# Mutating a minibinder against a Polyphaga GST C-terminal domain-containing protein

Target, a GST C-terminal domain-containing protein from Polyphaga: MVVNIYKYLNPVATLLKVKLDNTKSDKAPNSTIINTVFTLLNKSNSALGPSNDLERVEIQQWIEYVLVYASHVDNVQNSKIVLKELNDVLALKTYLVSHRLTIADVLLFYVLVQLMDSLSTLEKEKYLHVCRWFDNLQQDESLRQKNKVVDFSSNFLATLVPARH

Starting binder: MTLESLMLFKDFKNYKEMFEFIQEVIDFAKNEITDPEELKEAVKFIEKLRKIQRELFPDEYENV

Predicted structure:
């Protein structure tokens, strides 16, 4: 197995306005991928990075979740497990790690785009908290980039409260 | 901390069960620890747990 996780790191690098070092790698151990993410954060001096060591270890744990589980959502049974787990986690959280957007949210968002786009109306209602989280993130054009907006209009609870500014 | 010590308190059946335990430890540190030196120790403990997790479940970690 060689899952080209760089498919998901390219939009991260674009968002951070830094270049992804595409020097060849015949292996992609999870530690190398995690190091790459943190290299991109350092180059960009981004607020998506950790603000302390506790946030750093939690971000690392979520990147591992992405690499071990969430990146395999092209399998139908695995996708149901991942959606259930994320829905439970996000039930009381706006973001995965912090009270603000972090790189953990961003990476997971890119990994889940195709899955979220494929959900039926019934599945969107079943995984309401994941849908709310995803819909919130995709409203940011710089984060969404060239991805199309996934339609949650039939999942009205995730979008009933408009933002005020 | 040794592998045997960890197993005496909790027999982790798989990568995910240990992942969830590590998340509980992180949440405890976030909610209950304010002293910077205690936070440093909590981070070190969490890093140890993550290292042990990789040693206990290398196949699940590497994806087949």
């Amino acid at each position: 197995m060689v899952v080209n996780i760089y498919k998901y790191l390219n939009p991260v690098a674009t968002l951070l306005k830094v270049k992804l070092d595409n020097t060849k790698s015949d292996k992609a151990p999870n530690s190398t991928i995690i190091n790459t993410v943190f290299t991109l954060l350092n180059k960009s001096n981004s607020a998506l990075g950790p603000s302390n060591d506790l946030e750093r270890v939690e971000i690392q744990q979520w990147i591992e979740y992405v690499l071990v589980y969430a990146s395999h959502v092209d399998n139908v049974q695995n996708s149901k497990i991942v959606l259930k787990e994320l829905n439970d986690v996000l039930a009381l959280k706006t973001y995965l790690v912090s009270h603000r957007l972090t790189i953990a949210d961003v990476l997971l968002f890119y990994v889940l785009v195709q899955l979220m786009d494929s959900l039926s109306t019934l599945e969107k209602e079943k995984y309401l908290h994941v849908c709310r989280w995803f819909d919130n993130l995709q409203q940011d054009e710089s984060l969404r980039q060239k991805n199309k907006v996934v339609d949650f209009s039939s999942n009205f609870l995730a979008t009933l409260v408009p933002a005020r500014h | 901390m040794t592998l045997e010590s960890l197993m005496l308190f909790k027999d982790f059946k798989n990568y995910k069960e240990m992942f969830e335990f590590i998340q509980e430890v992180i949440d405890f540190a976030k909610n209950e620890i304010t002293d910077p030196e205690e936070l440093k120790e909590a981070v070190k403990f969490i890093e140890k747990l993550r290292k042990i997790q990789r040693e206990l479940f290398p196949d699940e970690y590497e994806n087949v």

All structures and binding outcomes here were predicted by computation, and none came from an assay.

## Helix 2 and the binder's tail

The first variant was F19→Q, in the binder's helix 2, where the phenylalanine lay against target Q61 and Y65. Following this mutation, predicted binding was essentially unaltered, so the starting design remained the baseline. The glutamine kept both neighbors and added a backbone hydrogen bond with target Q61, suggesting that an aromatic ring was not essential here.

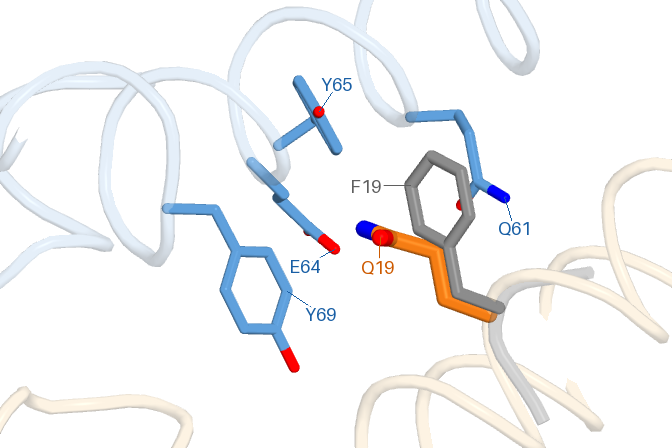
F19→Q beside target Q61, E64, Y65 and Y69, with the old side chain gray, the new one orange and target residues blue. The close-ups each come from a single predicted structure, whose polar contacts are dashed; the text follows the consensus of the predictions, so the two can differ.

Next came I26→P + L39→S + E60→D + V64→Y. Binder I26 had rested on target E58, and binder E60 had hydrogen-bonded to target Y69; the other two had no steady contacts. With these swapped in, the design ended up a far weaker binder in the prediction. The bond to target Y69 disappeared, and the new tyrosine only grazed the target. Proline inside helix 2 was a plausible culprit, since it interrupts helical hydrogen bonding, but it was never tested alone.

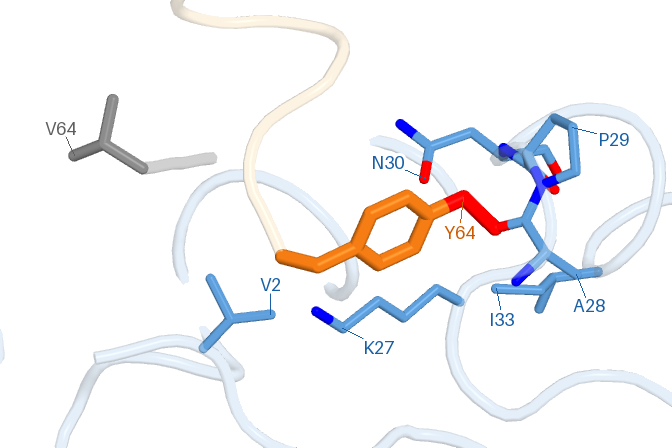
V64→Y near target V2, P29 and N30, with the old binder laid onto the new pose.

K16→L + I26→F + R50→A + N63→M replaced four contacting residues. Binder K16 had touched target Y69 and paired with E85, binder I26 had met target E58, binder R50 had engaged target Q60 and E64, and binder N63 had hydrogen-bonded to target H72 and the L67 backbone. In terms of modelled binding, the set was neither a gain nor a loss. The phenylalanine spread across target L54, V57, E58 and Q61, and the leucine reached target Y65. This extra packing may have offset the lost salt bridges and hydrogen bonds.

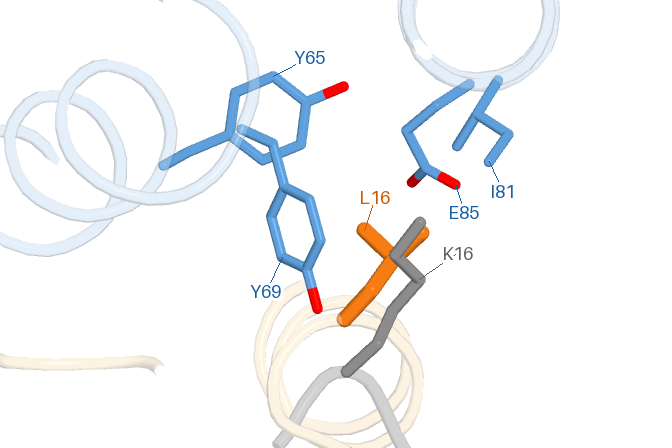
K16→L among target Y65, Y69, I81 and E85.

E60→H, in helix 4, removed the glutamate that had hydrogen-bonded to target Y69. As for the outcome, the design was expected to bind about as well as before. The histidine made a backbone hydrogen bond with target N30 instead, so the original bond was apparently dispensable.

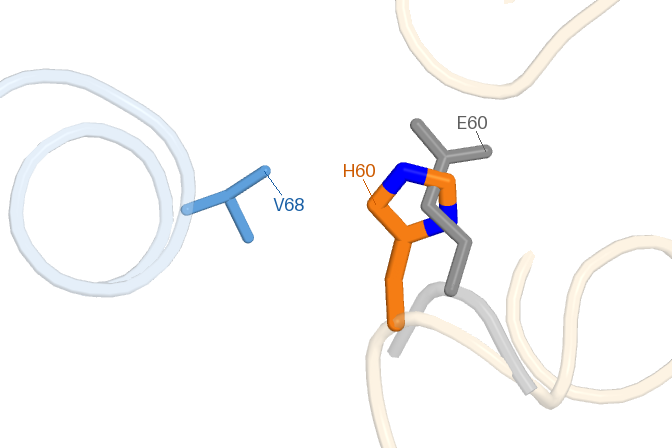
E60→H near target V68, with the old binder laid onto the new pose.

## The patch around target L54, V57 and E58

V43→K put a long, charged side chain in helix 3, where valine had nestled against target D53 and L54. For predicted binding to the target, this was unfavorable. The lysine formed a salt bridge with target D53 and touched V57, but left L54, while binder E47 lost its pairing with target R56. An exposed ion pair was probably a poor trade for compact hydrophobic packing.

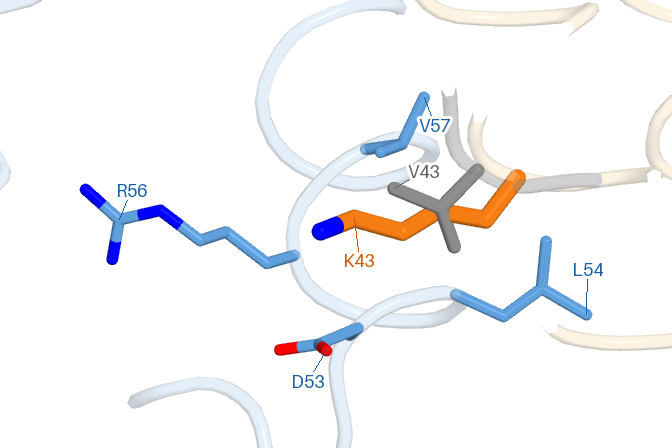
V43→K alongside target D53, L54, R56 and V57.

I26→Y enlarged the helix 2 residue that sat against target E58. The computed call was that binding went sharply down, even though the tyrosine reached target L54 and hydrogen-bonded to E58. These contacts did not explain the drop. Since phenylalanine had been tolerated here, albeit with other mutations, a hydroxyl that fitted poorly was a more tempting explanation than bulk alone.

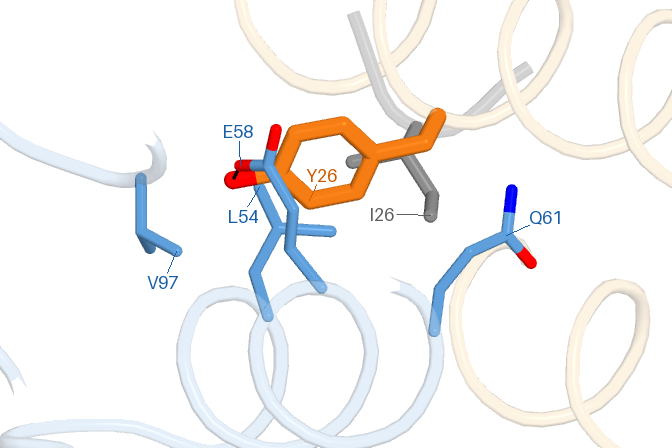
I26→Y next to target L54, E58, Q61 and V97.

A29→M lengthened a small helix 2 side chain that had contacted target L54. Following the change, modelled binding stayed about the same. The methionine only brushed that leucine, so its extra hydrophobic surface seemingly found little to cover.

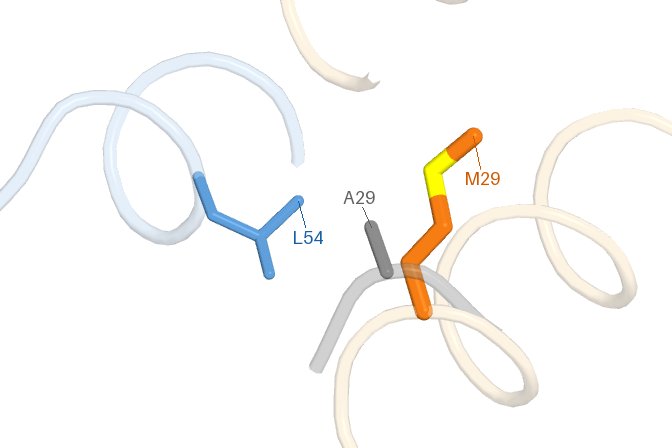
A29→M beside target L54.

E47→R reversed the charge of a helix 3 residue that had paired with target R56 and leaned on V57. Swapping it in gave a design predicted to bind just like the baseline. The arginine kept the contact with target V57 while sitting near the like-charged R56. The original salt bridge probably contributed little, as is common where water screens the charges.

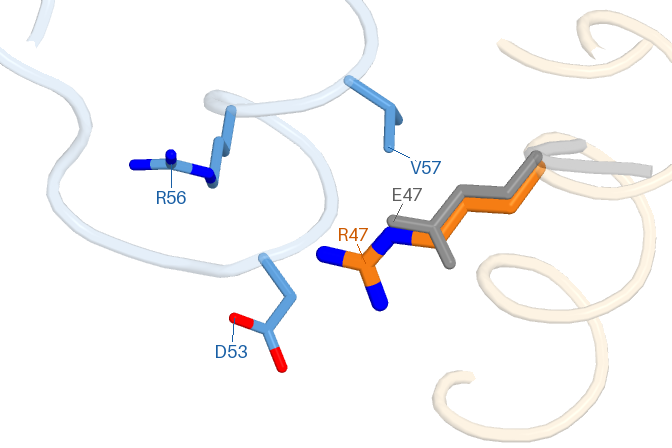
E47→R near target D53, R56 and V57.

## The stretch from target E58 to E64

R50→E was another charge reversal in helix 3. The arginine had rested against and hydrogen-bonded to target Q60, and formed a salt bridge with E64. In terms of predicted binding, this was a large step backward, and the variant could not be placed reliably on the target. Repulsion from target E64 was the likely cause. Losing the salt bridge seemed insufficient, because the earlier variant with alanine here had held up.

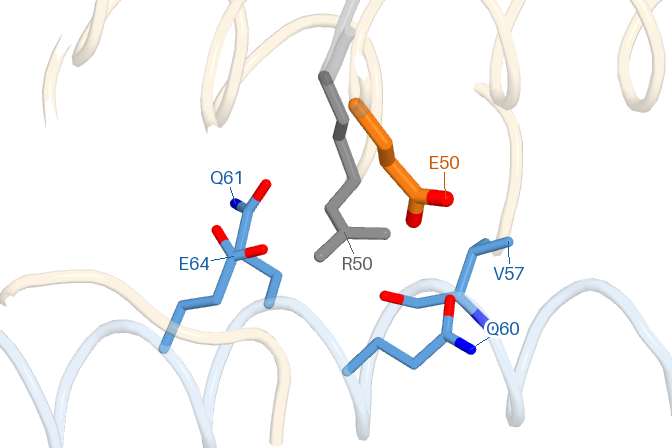
R50→E with target V57, Q60, Q61 and E64, the variant laid onto the earlier design's pose.

Y15→V + I22→K + I26→R + E60→F mostly changed helix 2. Binder Y15 had hydrogen-bonded to target E64 and covered V68 and Y69. Binder I22, I26 and E60 had contacted target Q61, E58 and Y69, respectively. The design ended up binding far worse in the model, with no dependable binding geometry. Shrinking the tyrosine and putting two charges on a hydrophobic face could both have hurt, but their effects could not be separated.

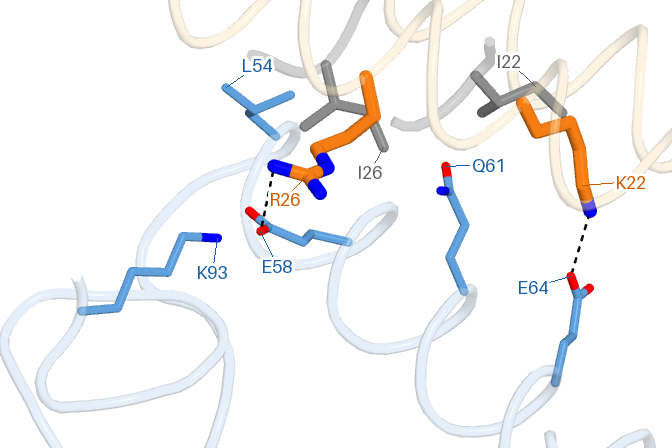
I26→R and I22→K with target L54, E58, Q61, E64 and K93.

I26→V trimmed one carbon from the side chain facing target E58. This had no real effect on computed binding. The valine kept that contact and, being branched and nonpolar like isoleucine, presumably filled the same role.

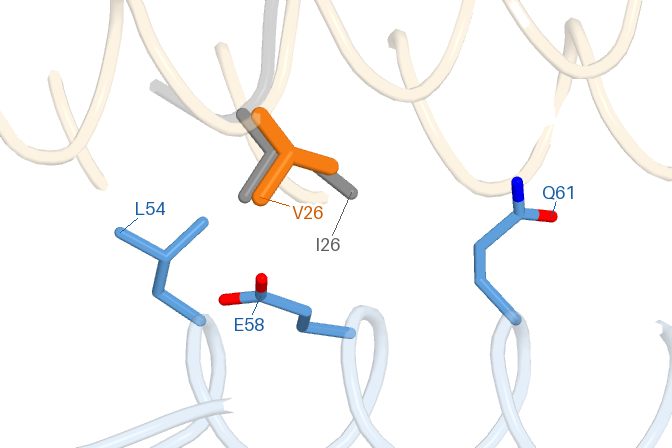
I26→V beside target L54, E58 and Q61.

## The tail and the edges of the helical faces

N63→Y altered the binder's tail, where asparagine had hydrogen-bonded to target H72 and the backbone of L67. The predicted call was flat. The tyrosine lay against target K27, A28 and P29 instead, which suggested an adaptable tail with more than one acceptable resting place.

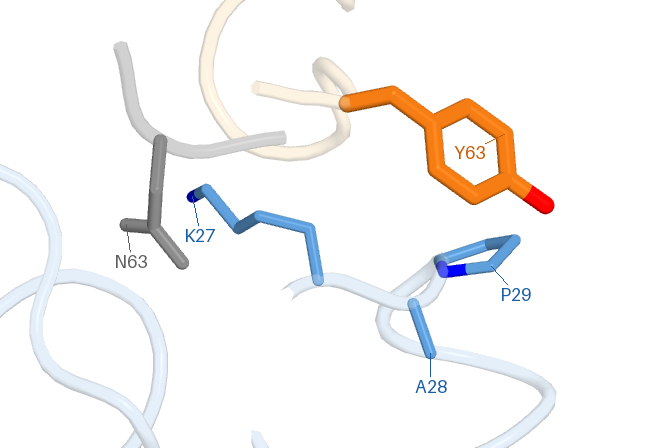
N63→Y by target K27, A28 and P29, with the old binder laid onto the new pose.

V43→W returned to the valine that met target D53 and L54. Following this mutation, predicted binding was reduced. The tryptophan touched target D53, R56 and V57 and hydrogen-bonded to the D53 backbone, but lost L54, just as lysine had. With two chemically different large residues behaving alike, the site appeared to prefer a compact side chain.

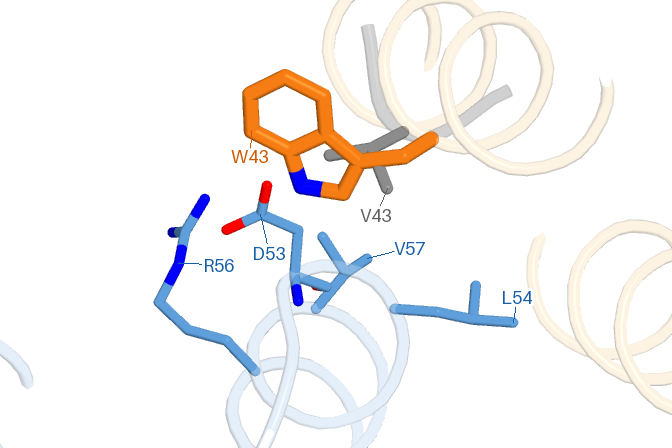
V43→W alongside target D53, L54, R56 and V57.

D27→N neutralized a helix 2 aspartate that sat close to the like-charged target E58. With it swapped in, the design was expected to bind much like the baseline. The asparagine made only glancing contact with target K93, and the repulsion it removed had probably been weak.

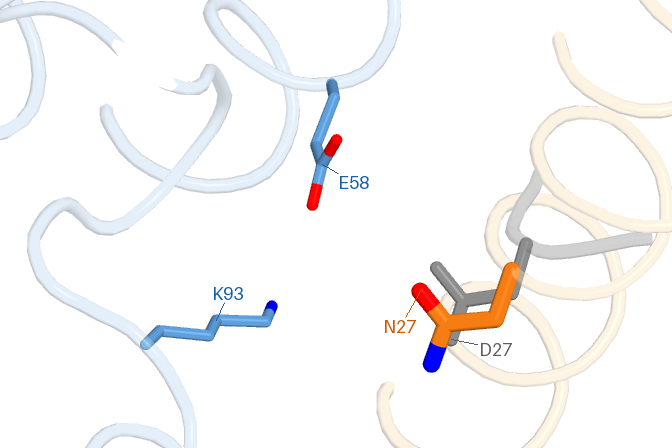
D27→N near target E58 and K93.

## Around target Q60, Q61 and E64

R50→Q placed a shorter, neutral side chain where arginine had engaged target Q60 and E64. In terms of predicted binding, it was an improvement, and it became the new baseline. The glutamine gave up the salt bridge, stayed against target Q60 and hydrogen-bonded to the backbone of V57, while binder I26 gained contact with target Q61. An amide may have fitted this spot more neatly than arginine, without the repulsion expected of glutamate.

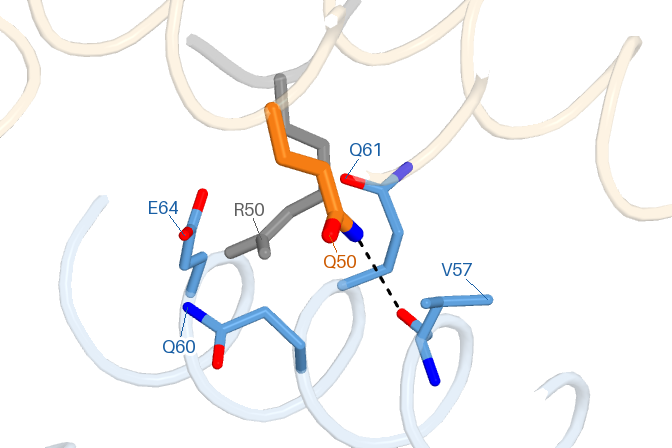
R50→Q among target V57, Q60, Q61 and E64.

On that background came Q23→M + E47→A + R54→K + Y61→F. Binder Q23 had hydrogen-bonded to target E58, binder E47 had contacted target R56 and V57, and binder R54 had paired with target E64. Binder Y61 had lain against target S31, I34 and E64, with a backbone hydrogen bond to N30. The design ended up binding better in the model, and all four mutations were carried forward.

The methionine settled against target Q61 and W62, while the alanine lost R56 and only skimmed V57. The lysine kept the salt bridge to target E64, and the phenylalanine retained the tyrosine's contacts while also packing against target N30. More nonpolar packing plausibly helped, though no single mutation could take the credit.

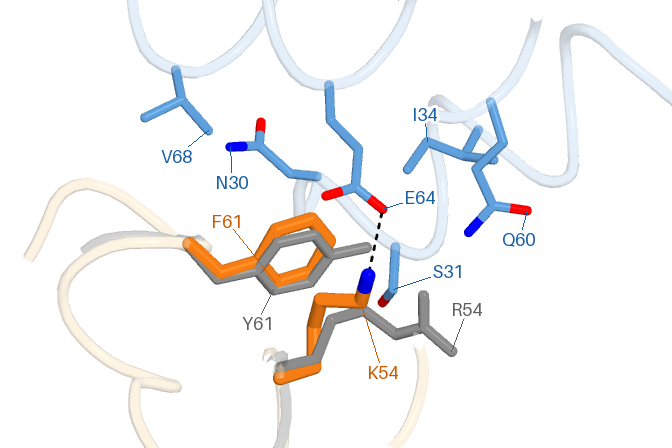
Y61→F and R54→K with target N30, S31, I34, Q60, E64 and V68.

I52→E added a charge at a helix 3 position that had no lasting contact with the target. It had no appreciable effect on predicted binding and was not kept. The glutamate also stayed clear of the target, which probably explained the tolerance.

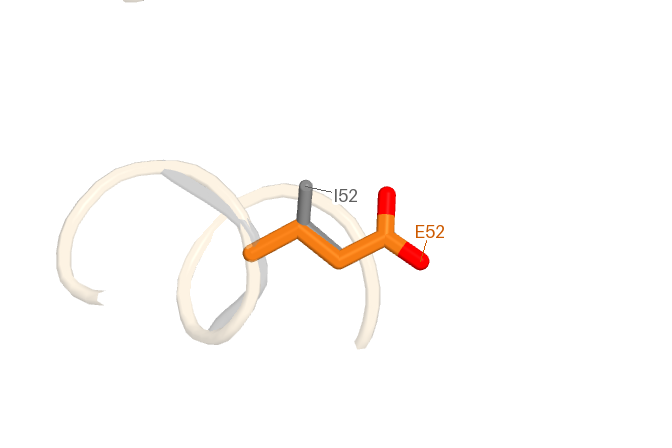
I52→E, with no target residue close enough to be drawn.

In I26→L + L39→W + Q50→L + N63→I, every replacement was hydrophobic. Binder I26 had by now touched target V57, E58 and Q61, and binder L39 had grazed target L54. Binder Q50 had hydrogen-bonded to target V57 and Q61, and binder N63 to target L67 and H72. The computed call was steeply down, and no trustworthy pose emerged. Leucine could not replace the glutamine's side-chain hydrogen bonds, and tryptophan may have crowded its surroundings, but neither idea was tested separately.

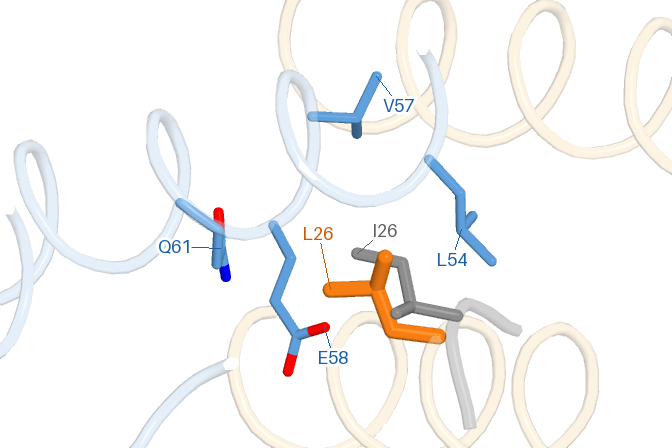
I26→L beside target L54, V57, E58 and Q61.

F19→Q + I46→L + A47→Q + Q50→R included a return to arginine at position 50. Binder F19 had lain against target Q61 and Y65, binder I46 and more lightly A47 had touched target V57, and binder Q50 had engaged target V57, Q60 and Q61. Following these mutations, predicted binding was about unaltered, and the baseline stayed.

The leucine kept contact with target V57, the two new glutamines hydrogen-bonded to target Q61 and Q60, and the arginine regained its salt bridge to target E64. The other mutations may have compensated for the reversion, or glutamine's advantage at position 50 may have depended on its surroundings.

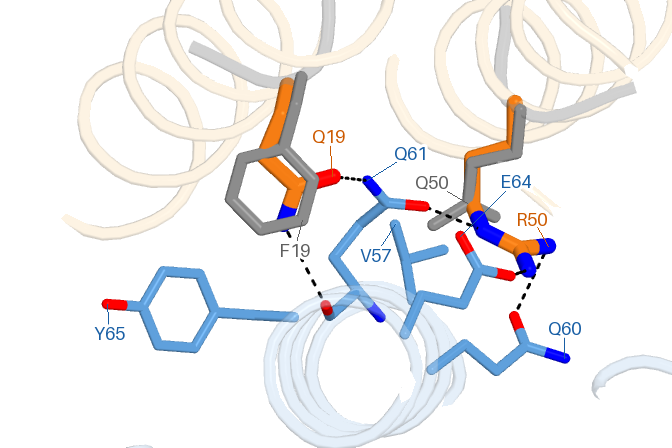
Q50→R and F19→Q with target V57, Q60, Q61, E64 and Y65.

## The whole interface

The best design carried Q23→M + E47→A + R50→Q + R54→K + Y61→F. It was predicted to bind far better than the starting design, with a confidently modelled interface.

Final binder: MTLESLMLFKDFKNYKEMFEFIMEVIDFAKNEITDPEELKEAVKFIAKLQKIQKELFPDEFENV

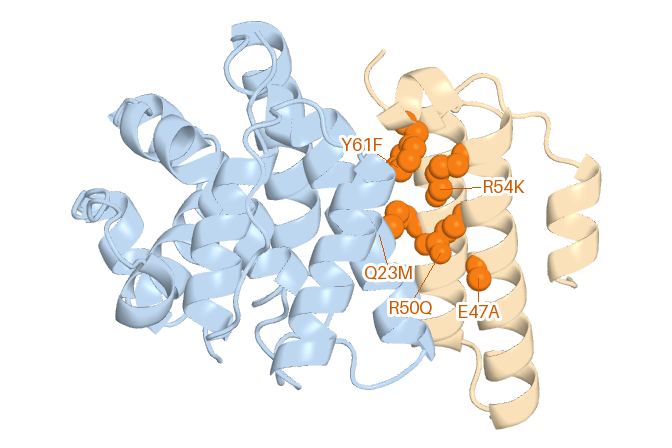
The final complex, with the target pale blue, the binder pale orange and side chains that differ from the start as orange spheres.

The predictions favor a largely nonpolar binder face along the target helix running from D53 to Y69. Binder F19, I22, M23 and I26 surround target Q61, although position 19 also accepts glutamine. Position 26 suits isoleucine or valine. A compact V43 covers target L54, with I46 against V57. Toward the other end, binder Y15 lies over target V68 and Y69, and binder F61 meets target N30, S31 and I34, though neither was tested alone.

Among polar contacts, the best-supported choice is glutamine at binder position 50, hydrogen-bonding to target Q61 and the V57 backbone. Binder K16, K30 and K54 complement target E85, E58 and E64, but their individual value remains unknown. Binder positions 27, 29, 47, 52, 60 and 63 look more forgiving.

The predictions argue against glutamate at binder position 50, large side chains at 43 and tyrosine at 26, with weaker evidence against proline or arginine at 26. They also give little reason to chase a new salt bridge or hydrogen bond at the expense of a side chain that already fits.